Target, an archaeal AraC-type arabinose-binding/dimerisation domain-containing protein: MKNMKKLTVLDSIENSPGVETLEGKIGPLISGNKGSAHYIVMYPDQYCEPHTHPTESIIYTAKGEWVLNSGEKRYHMKEGSLFFMPPNIETGYEVPFTNPVTLLIIKFEGESDPEEFMKYLEGLKGRLSENEQKGEIFKISSLPMNHPARLFSEKIKLIEN

Starting design, a 63-residue minibinder: MRYEDMSRTDQIIYDLAELLAKGMYPAGAPFQIQVLAKREGLTRAEIDRVMALGLELYREARA

In silico complex, binder last:
């Protein structure tokens, strides 16, 4: 049985507790009765290859710039950018810029206790650090020179200069 | 079918699906579970099975 959530105020999403993961720093923010908000801070040179999520999200770029990839398309995301991530659609992303990125992520089902959220991610981080494997790429700078992520970031940098 | 009667691959799929179900909501869980699945040598189709089963297990536990 779910507890009914009370009015909850978080003064800022900045500097909230989180776990440093392969995708960046991820932490809980606020949970409602049917859904929740959490955040991720992504770092310069970070790359996450296309992957799927079994449930949908709405994701707001609160700070910084990054690149969203889905299929053959890449989108330059900036402060204020908002997108809907459908379930089971491949998405990937990279941060070819010099500043960290903060995303606010809204989920529409499930709720999470902040302590359980943190404990789960810490456990997952522990499992991932036990046996790193060769050939795993989590940085733009480790990608082949002709990879679409590198080509797109070069185009963005030329336009901005 | 009982867990002990599953192929080793199906056991891995089930184990990762259970792990996903426990953390369905953090944005990082699906990606990190998929990294673990690749380290186990799962194919894309088998990874899709992990994601689908994890969602199923999550929803069953909360129905």
């Amino acid at each position: 049985m779910k507890n009914m959530k009370k009015l909850t105020v978080l003064d800022s999403i900045e500097n909230s507790p989180g776990v440093e993961t392969l995708e960046g720093k991820i932490g809980p923010l606020i949970s409602g009765n049917k859904g929740s908000a959490h955040y991720i801070v992504m770092y310069p040179d970070q790359y996450c290859e296309p992957h799927t999520h079994p449930t949908e999200s709405i994701i707001y770029t609160a700070k910084g710039e990054w690149v969203l990839n889905s299929g053959e398309k890449r989108y330059h995301m900036k402060e204020g950018s908002l997108f809907f991530m459908p379930p089971n659609i491949e998405t990937g992303y990279e941060v070819p810029f010099t500043n960290p990125v903060t995303l606010l992520i809204i989920k529409f089902e499930g709720e999470s206790d902040p302590e359980e959220f943190m404990k789960y991610l810490e456990g997952l981080k522990g499992r991932l650090s036990e046996n790193e494997q060769k050939g795993e790429i989590f940085k733009i700078s480790s990608l082949p020179m002709n990879h679409p992520a590198r080509l797109f970031s070069e185009k963005i940098k030329l336009i901005e200069n | 079918m009982r867990y002990e009667d599953m192929s080793r691959t199906d056991q891995i799929i089930y184990d990762l699906a259970e792990l996903l179900a426990k953390g369905m909501y953090p944005a990082g869980a699906p990606f990190q579970i998929q990294v673990l699945a690749k380290r186990e040598g799962l194919t894309r189709a088998e990874i899709d099975r992990v994601m689908a089963l994890g969602l199923e297990l999550y929803r069953e536990a909360r129905a």

The site included a target helix carrying F117, Y120, L124, R127 and L128, and a target loop running through E49, H51 and P54. The binder's second helix contacted both, supported by its first helix and the intervening loop, while its third helix reached target E90 and E109.

All structures and outcomes described here came from prediction, with no affinity measured. Each variant was built on and compared with the baseline, the best design up to that point. Residues belong to the binder unless identified as the target's.

## Variant 1: Y25->F

The loop mutation Y25->F left predicted binding essentially unchanged and was not kept. Phenylalanine lay against target E109 and G110, as tyrosine had, and also reached target T55. The hydroxyl therefore seemed dispensable in this background.

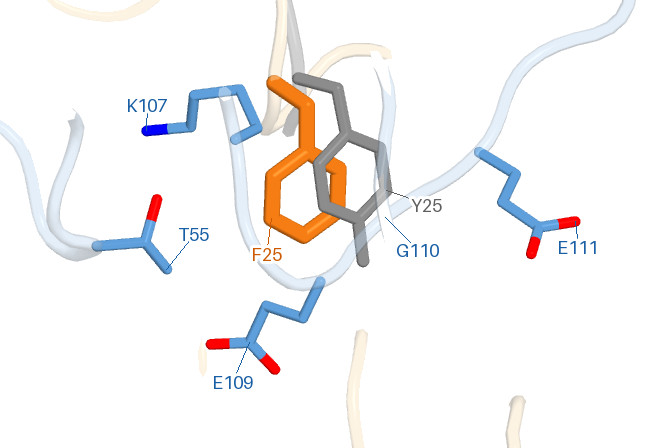
Y25->F near target T55, E109 and G110, with the old side chain gray, the new one orange and target residues blue. In every panel, a dashed line is a polar contact in that particular model; only those that persist from model to model count as bonds in the text.

## Variant 2: L36->Q

L36->Q, in the second helix, was disfavored by the calculation. Leucine had packed against target R127 and L128, whereas glutamine offered only a hydrogen bond to that arginine. Neighboring V35 also lost contact with target L128. A polar bond was apparently a poor exchange for hydrophobic packing here.

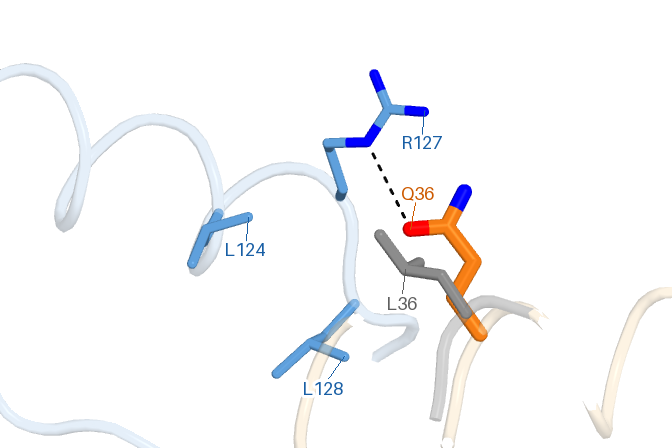
L36->Q beside target L124, R127 and L128.

## Variant 3: K22->L and L55->P

Combining K22->L in the first helix with L55->P in the third gave a design predicted to bind worse. Position 22 still met target Y120, but proline only grazed target P54, where leucine had rested. Proline lacks a backbone amide hydrogen and may have disturbed the helix, although neither mutation was tested alone.

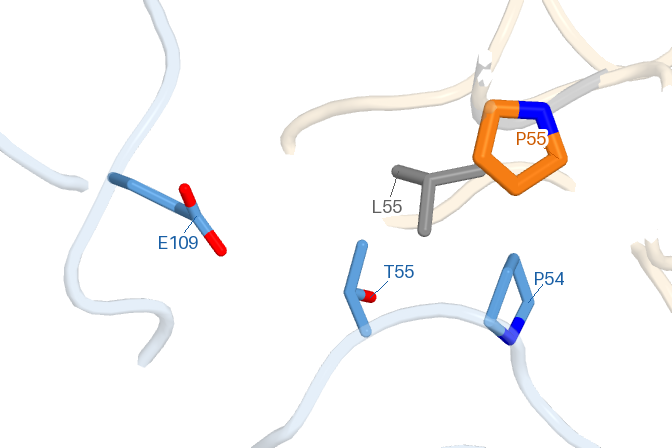
L55->P with target P54, T55 and E109.

## Variant 4: Y25->W and L55->Y

Y25->W and L55->Y together performed about as well as the baseline in silico and were not adopted. Tryptophan kept target E109 and traded target G110 for E111, while tyrosine covered target T55 as well as P54. R59 lost its salt bridge to target E109, possibly offsetting any benefit from the larger rings.

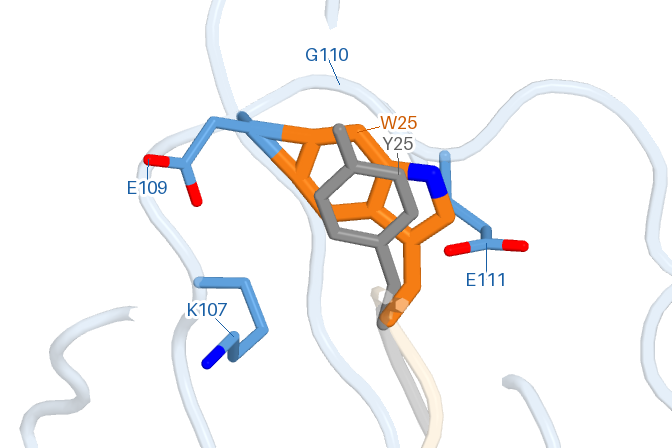
Y25->W among target K107, E109, G110 and E111.

## Variant 5: Q32->L

The second-helix mutation Q32->L was expected to hurt binding. Leucine retained glutamine's contacts with target T21 and L124 but exchanged target L128 for L22. Farther along, R39 lost hydrogen bonds to target L128, N131 and Q133, gaining one to target R127. The branched side chain may have altered how the helix was seated.

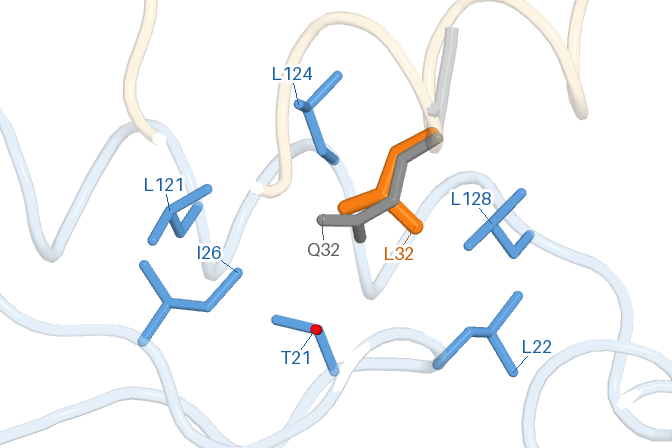
Q32->L surrounded by target T21, L22, L124 and L128.

## Variant 6: G28->R and Q32->M

G28->R in the loop, paired with Q32->M, underperformed in silico. Where glycine had made little contact, arginine lay against target I26 and I40 and formed a salt bridge with target E23. Methionine kept glutamine's partners. However, Q34 lost its hydrogen bond to target T52, and L19 and V35 lost some packing, suggesting that the new contacts came at the expense of existing ones.

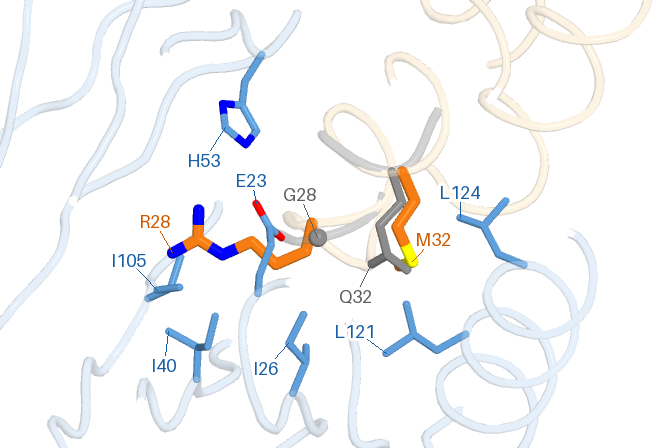
G28->R and Q32->M with target E23, I26, I40 and L124.

## Variant 7: M24->S and R39->W

The calculation strongly disfavored M24->S in the loop with R39->W in the second helix. Arginine had formed a salt bridge with target E136 and hydrogen bonds to the backbone of target L128 and N131; tryptophan preserved only some packing. Position 24 moved from target P54 to S112 and F117. Losing the arginine network was a plausible cause, though serine could have contributed.

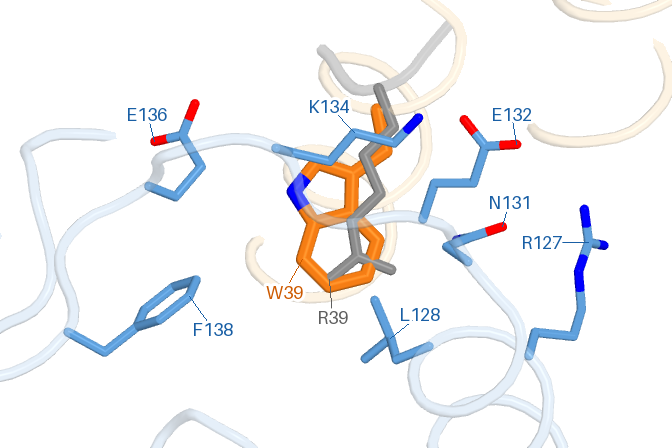
R39->W near target L128, N131 and E136.

## Variant 8: Y25->W and F31->Q

With Y25->W and the second-helix mutation F31->Q, the design was predicted to bind far worse. Glutamine stayed against target E23, C48 and H51 but lost the aromatic contact with target F138. Position 25 left target E109 and G110 for P54, and A29, P30 and Q32 each lost a contact. The penalty could not be assigned to either mutation alone.

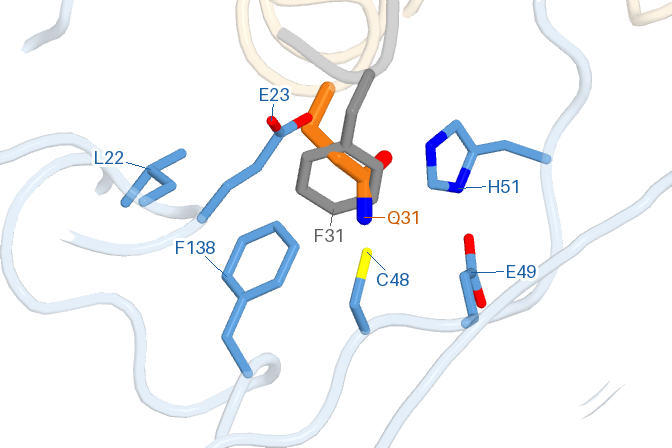
F31->Q among target E23, C48, H51 and F138.

## Variant 9: P26->Y and Q32->A

P26->Y in the loop, together with Q32->A, was favored by the calculation, and both entered the baseline. Proline had touched only target F117, whereas tyrosine spread across target S112, E116, F117 and Y120. Alanine kept target L124 while giving up target T21 and L128. Broader aromatic packing, less crowding at position 32, or both could have produced the gain.

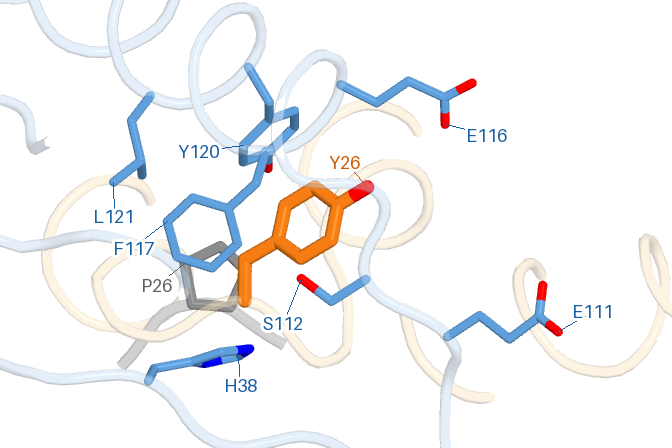
P26->Y beside target S112, E116, F117 and Y120.

## Variant 10: P30->R

P30->R, early in the second helix, underperformed the new baseline in silico. Proline had rested on target H53 and P54. Arginine instead met target H51 and made a backbone hydrogen bond to target E23. The binder shifted and Y25 lost its hydrogen bond to target E109, suggesting that the compact proline helped set the pose.

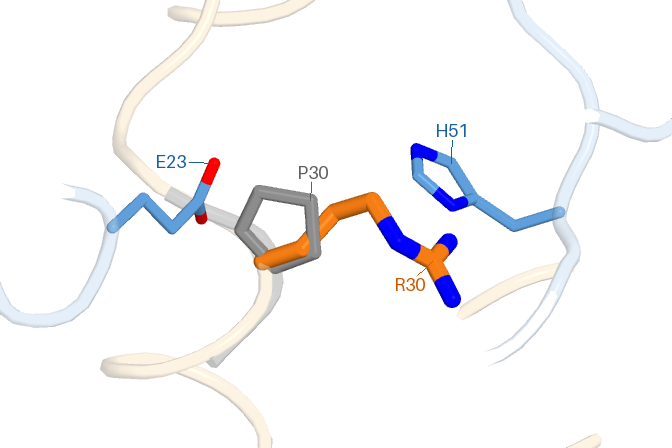
P30->R near target E23 and H51, with the old binder superimposed on the new pose.

## Variant 11: F31->Q

On its own, F31->Q was neutral in the calculation, and phenylalanine was retained. Glutamine preserved packing with target E23, C48 and H51 but not with target L22 or F138. The ring thus appeared replaceable here, so the large penalty in variant 8 may have depended on Y25->W or on the earlier background.

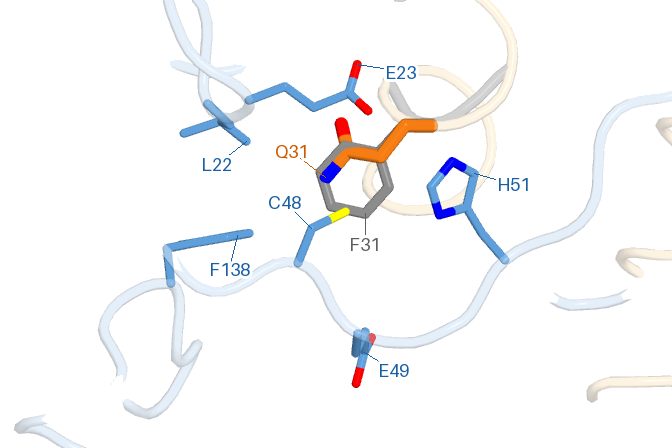
F31->Q with target L22, E23, C48, H51 and F138.

## Variant 12: R44->Y

The third-helix mutation R44->Y was expected neither to help nor to hurt, and the baseline stood. The salt bridge to target E90 disappeared, and tyrosine found no lasting partner. That ion pair probably contributed little, as is common when water competes for the charges.

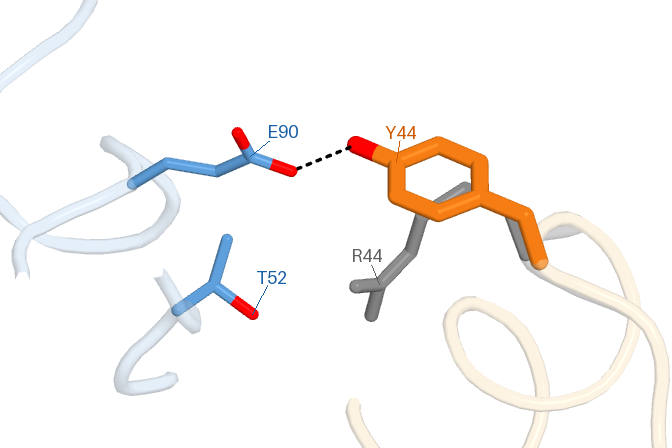
R44->Y near target T52 and E90.

## Variant 13: G23->M and Y58->W

G23->M in the first helix and Y58->W in the third were together heavily disfavored by the calculation. Both positions had only brushed the target. Methionine now reached target Y120, L121 and L124, and tryptophan met target E109. Yet L19 lost its backbone hydrogen bond to target Y120 and its packing against target L124 and R127. The added bulk may have displaced the first helix.

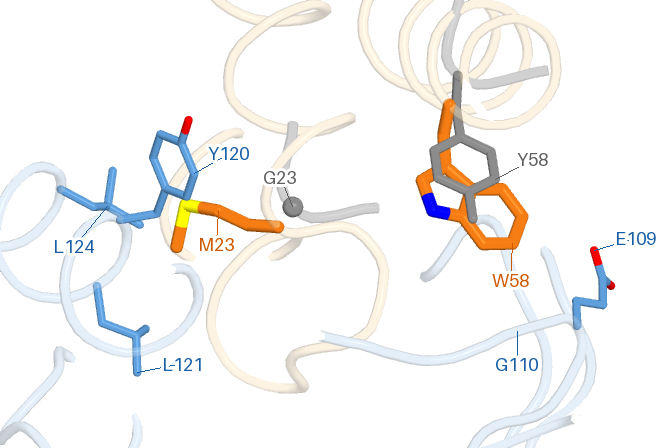
G23->M and Y58->W with target E109, Y120, L121 and L124.

## Variant 14: A29->I and Q34->D

Two second-helix mutations, A29->I and Q34->D, gave much worse predicted binding. Isoleucine extended alanine's contact with target Y120 to L121 and L124, while Y26 lost its packing against that tyrosine. Aspartate gave up glutamine's hydrogen bond to the backbone of target T52 and brought negative charge near target E49. Crowding and repulsion were both plausible causes.

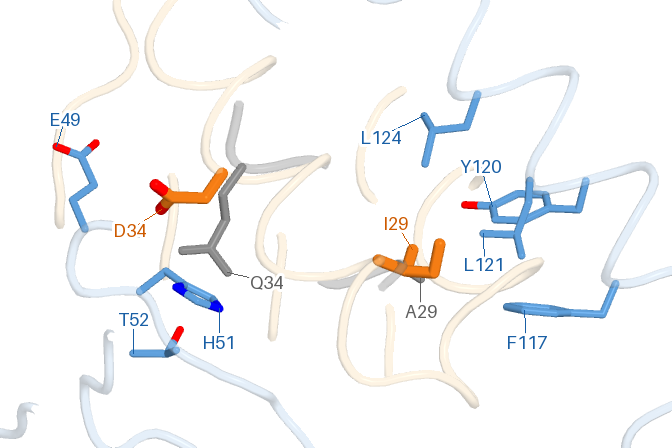
A29->I and Q34->D with target E49, T52, Y120 and L124.

## Variant 15: K22->Q and I33->D

K22->Q with the second-helix mutation I33->D underperformed by a wide margin in silico. Lysine had leaned on target Y120, and isoleucine had lightly touched target Y120 and L124. The variant could not be placed reliably, so its contacts offered no explanation. Putting a carboxylate beside those hydrophobic residues may have been costly.

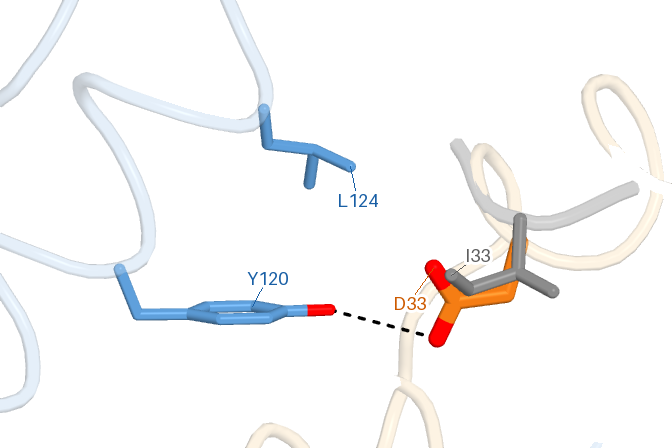
I33->D with target Y120 and L124.

## Variant 16: A27->P

The loop mutation A27->P was predicted to improve binding and was carried into the baseline. Alanine had packed against target H38 and formed a backbone hydrogen bond with it. Proline lost the bond but kept the packing and added target I105. Its ring probably offered a better nonpolar fit and may also have stiffened the loop.

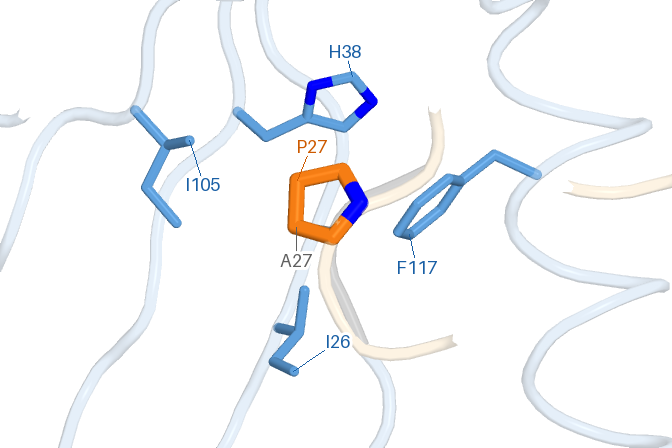
A27->P among target I26, H38, I105 and F117.

## Variant 17: Y58->I

Y58->I was expected to hurt binding. Tyrosine had only skimmed target G110, and isoleucine made no persistent contact, so the local change explained little. R39 lost its hydrogen bonds to target L128 and N131 while gaining one to target R127, hinting at an indirect effect on helix placement.

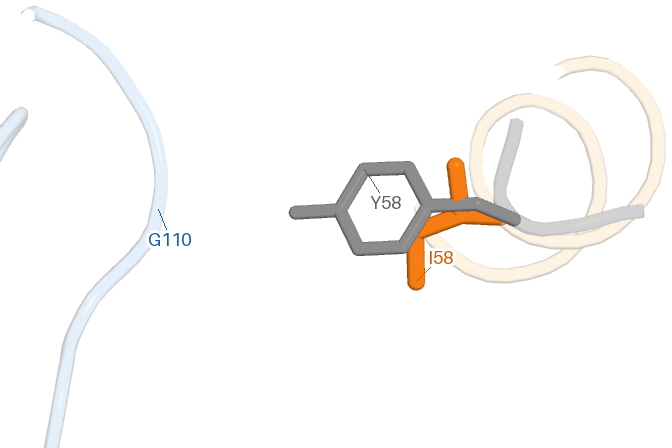
Y58->I near target G110.

## Variant 18: G23->Q and R39->D

The calculation strongly disfavored G23->Q combined with R39->D. Glutamine made fuller contact with target Y120 than glycine had, but aspartate lost arginine's entire network, including the salt bridge to target E136. A short acidic side chain seemed ill suited to this acidic target loop, although position 23 may have shared responsibility.

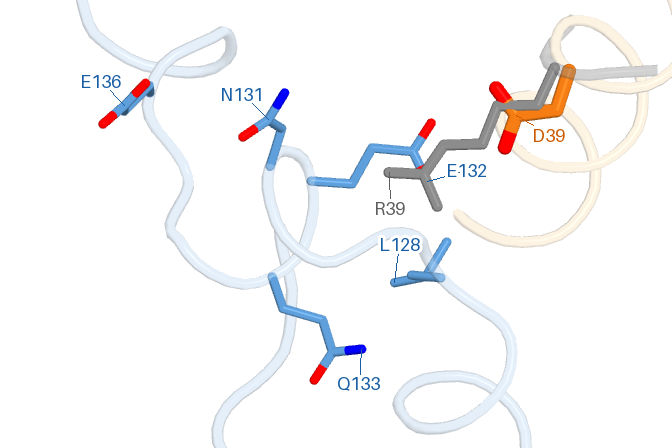
R39->D with target L128, N131, E132, Q133 and E136.

## The resulting design

The best design overall was variant 16, carrying P26->Y, A27->P and Q32->A: MRYEDMSRTDQIIYDLAELLAKGMYYPGAPFAIQVLAKREGLTRAEIDRVMALGLELYREARA

It was predicted to bind far better than the starting design, and its interface was modelled with confidence.

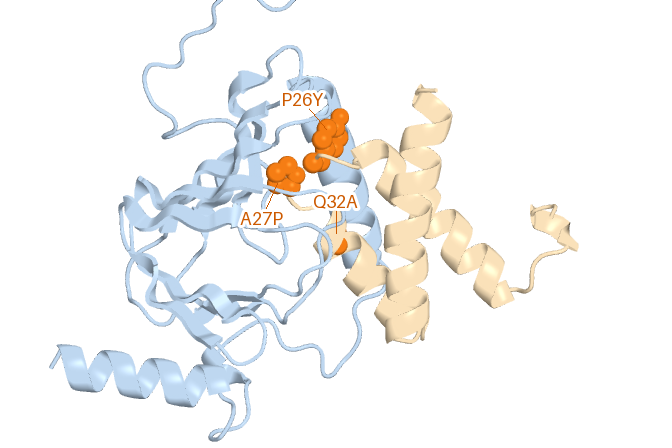
The final complex, with the target pale blue, the binder pale orange and the side chains from P26->Y, A27->P and Q32->A as orange spheres.

## What the predictions favored

In the loop, the predictions favored proline at 27 against target H38 and I105, and an aromatic residue at 26 against target F117 and Y120, the latter tested only alongside a small alanine at 32. Along the second helix, they favored proline at 30 on target H53 and P54, and hydrophobic leucine at 36 on target R127 and L128. The preferred designs also kept Q34 bonded to the target backbone and a long, positive R39 facing target E136, although these two were changed only in paired mutations. The Y25 hydroxyl, F31 ring and R44 salt bridge each appeared dispensable when removed alone.

The calculations argued against leucine at 32 and isoleucine at 58. With less certainty, because the mutations came in pairs, they also argued against added bulk at 23, 28 or 29, aspartate at 33, 34 or 39, and proline at 55. Extra contacts were often not enough to improve predicted binding when established ones were lost.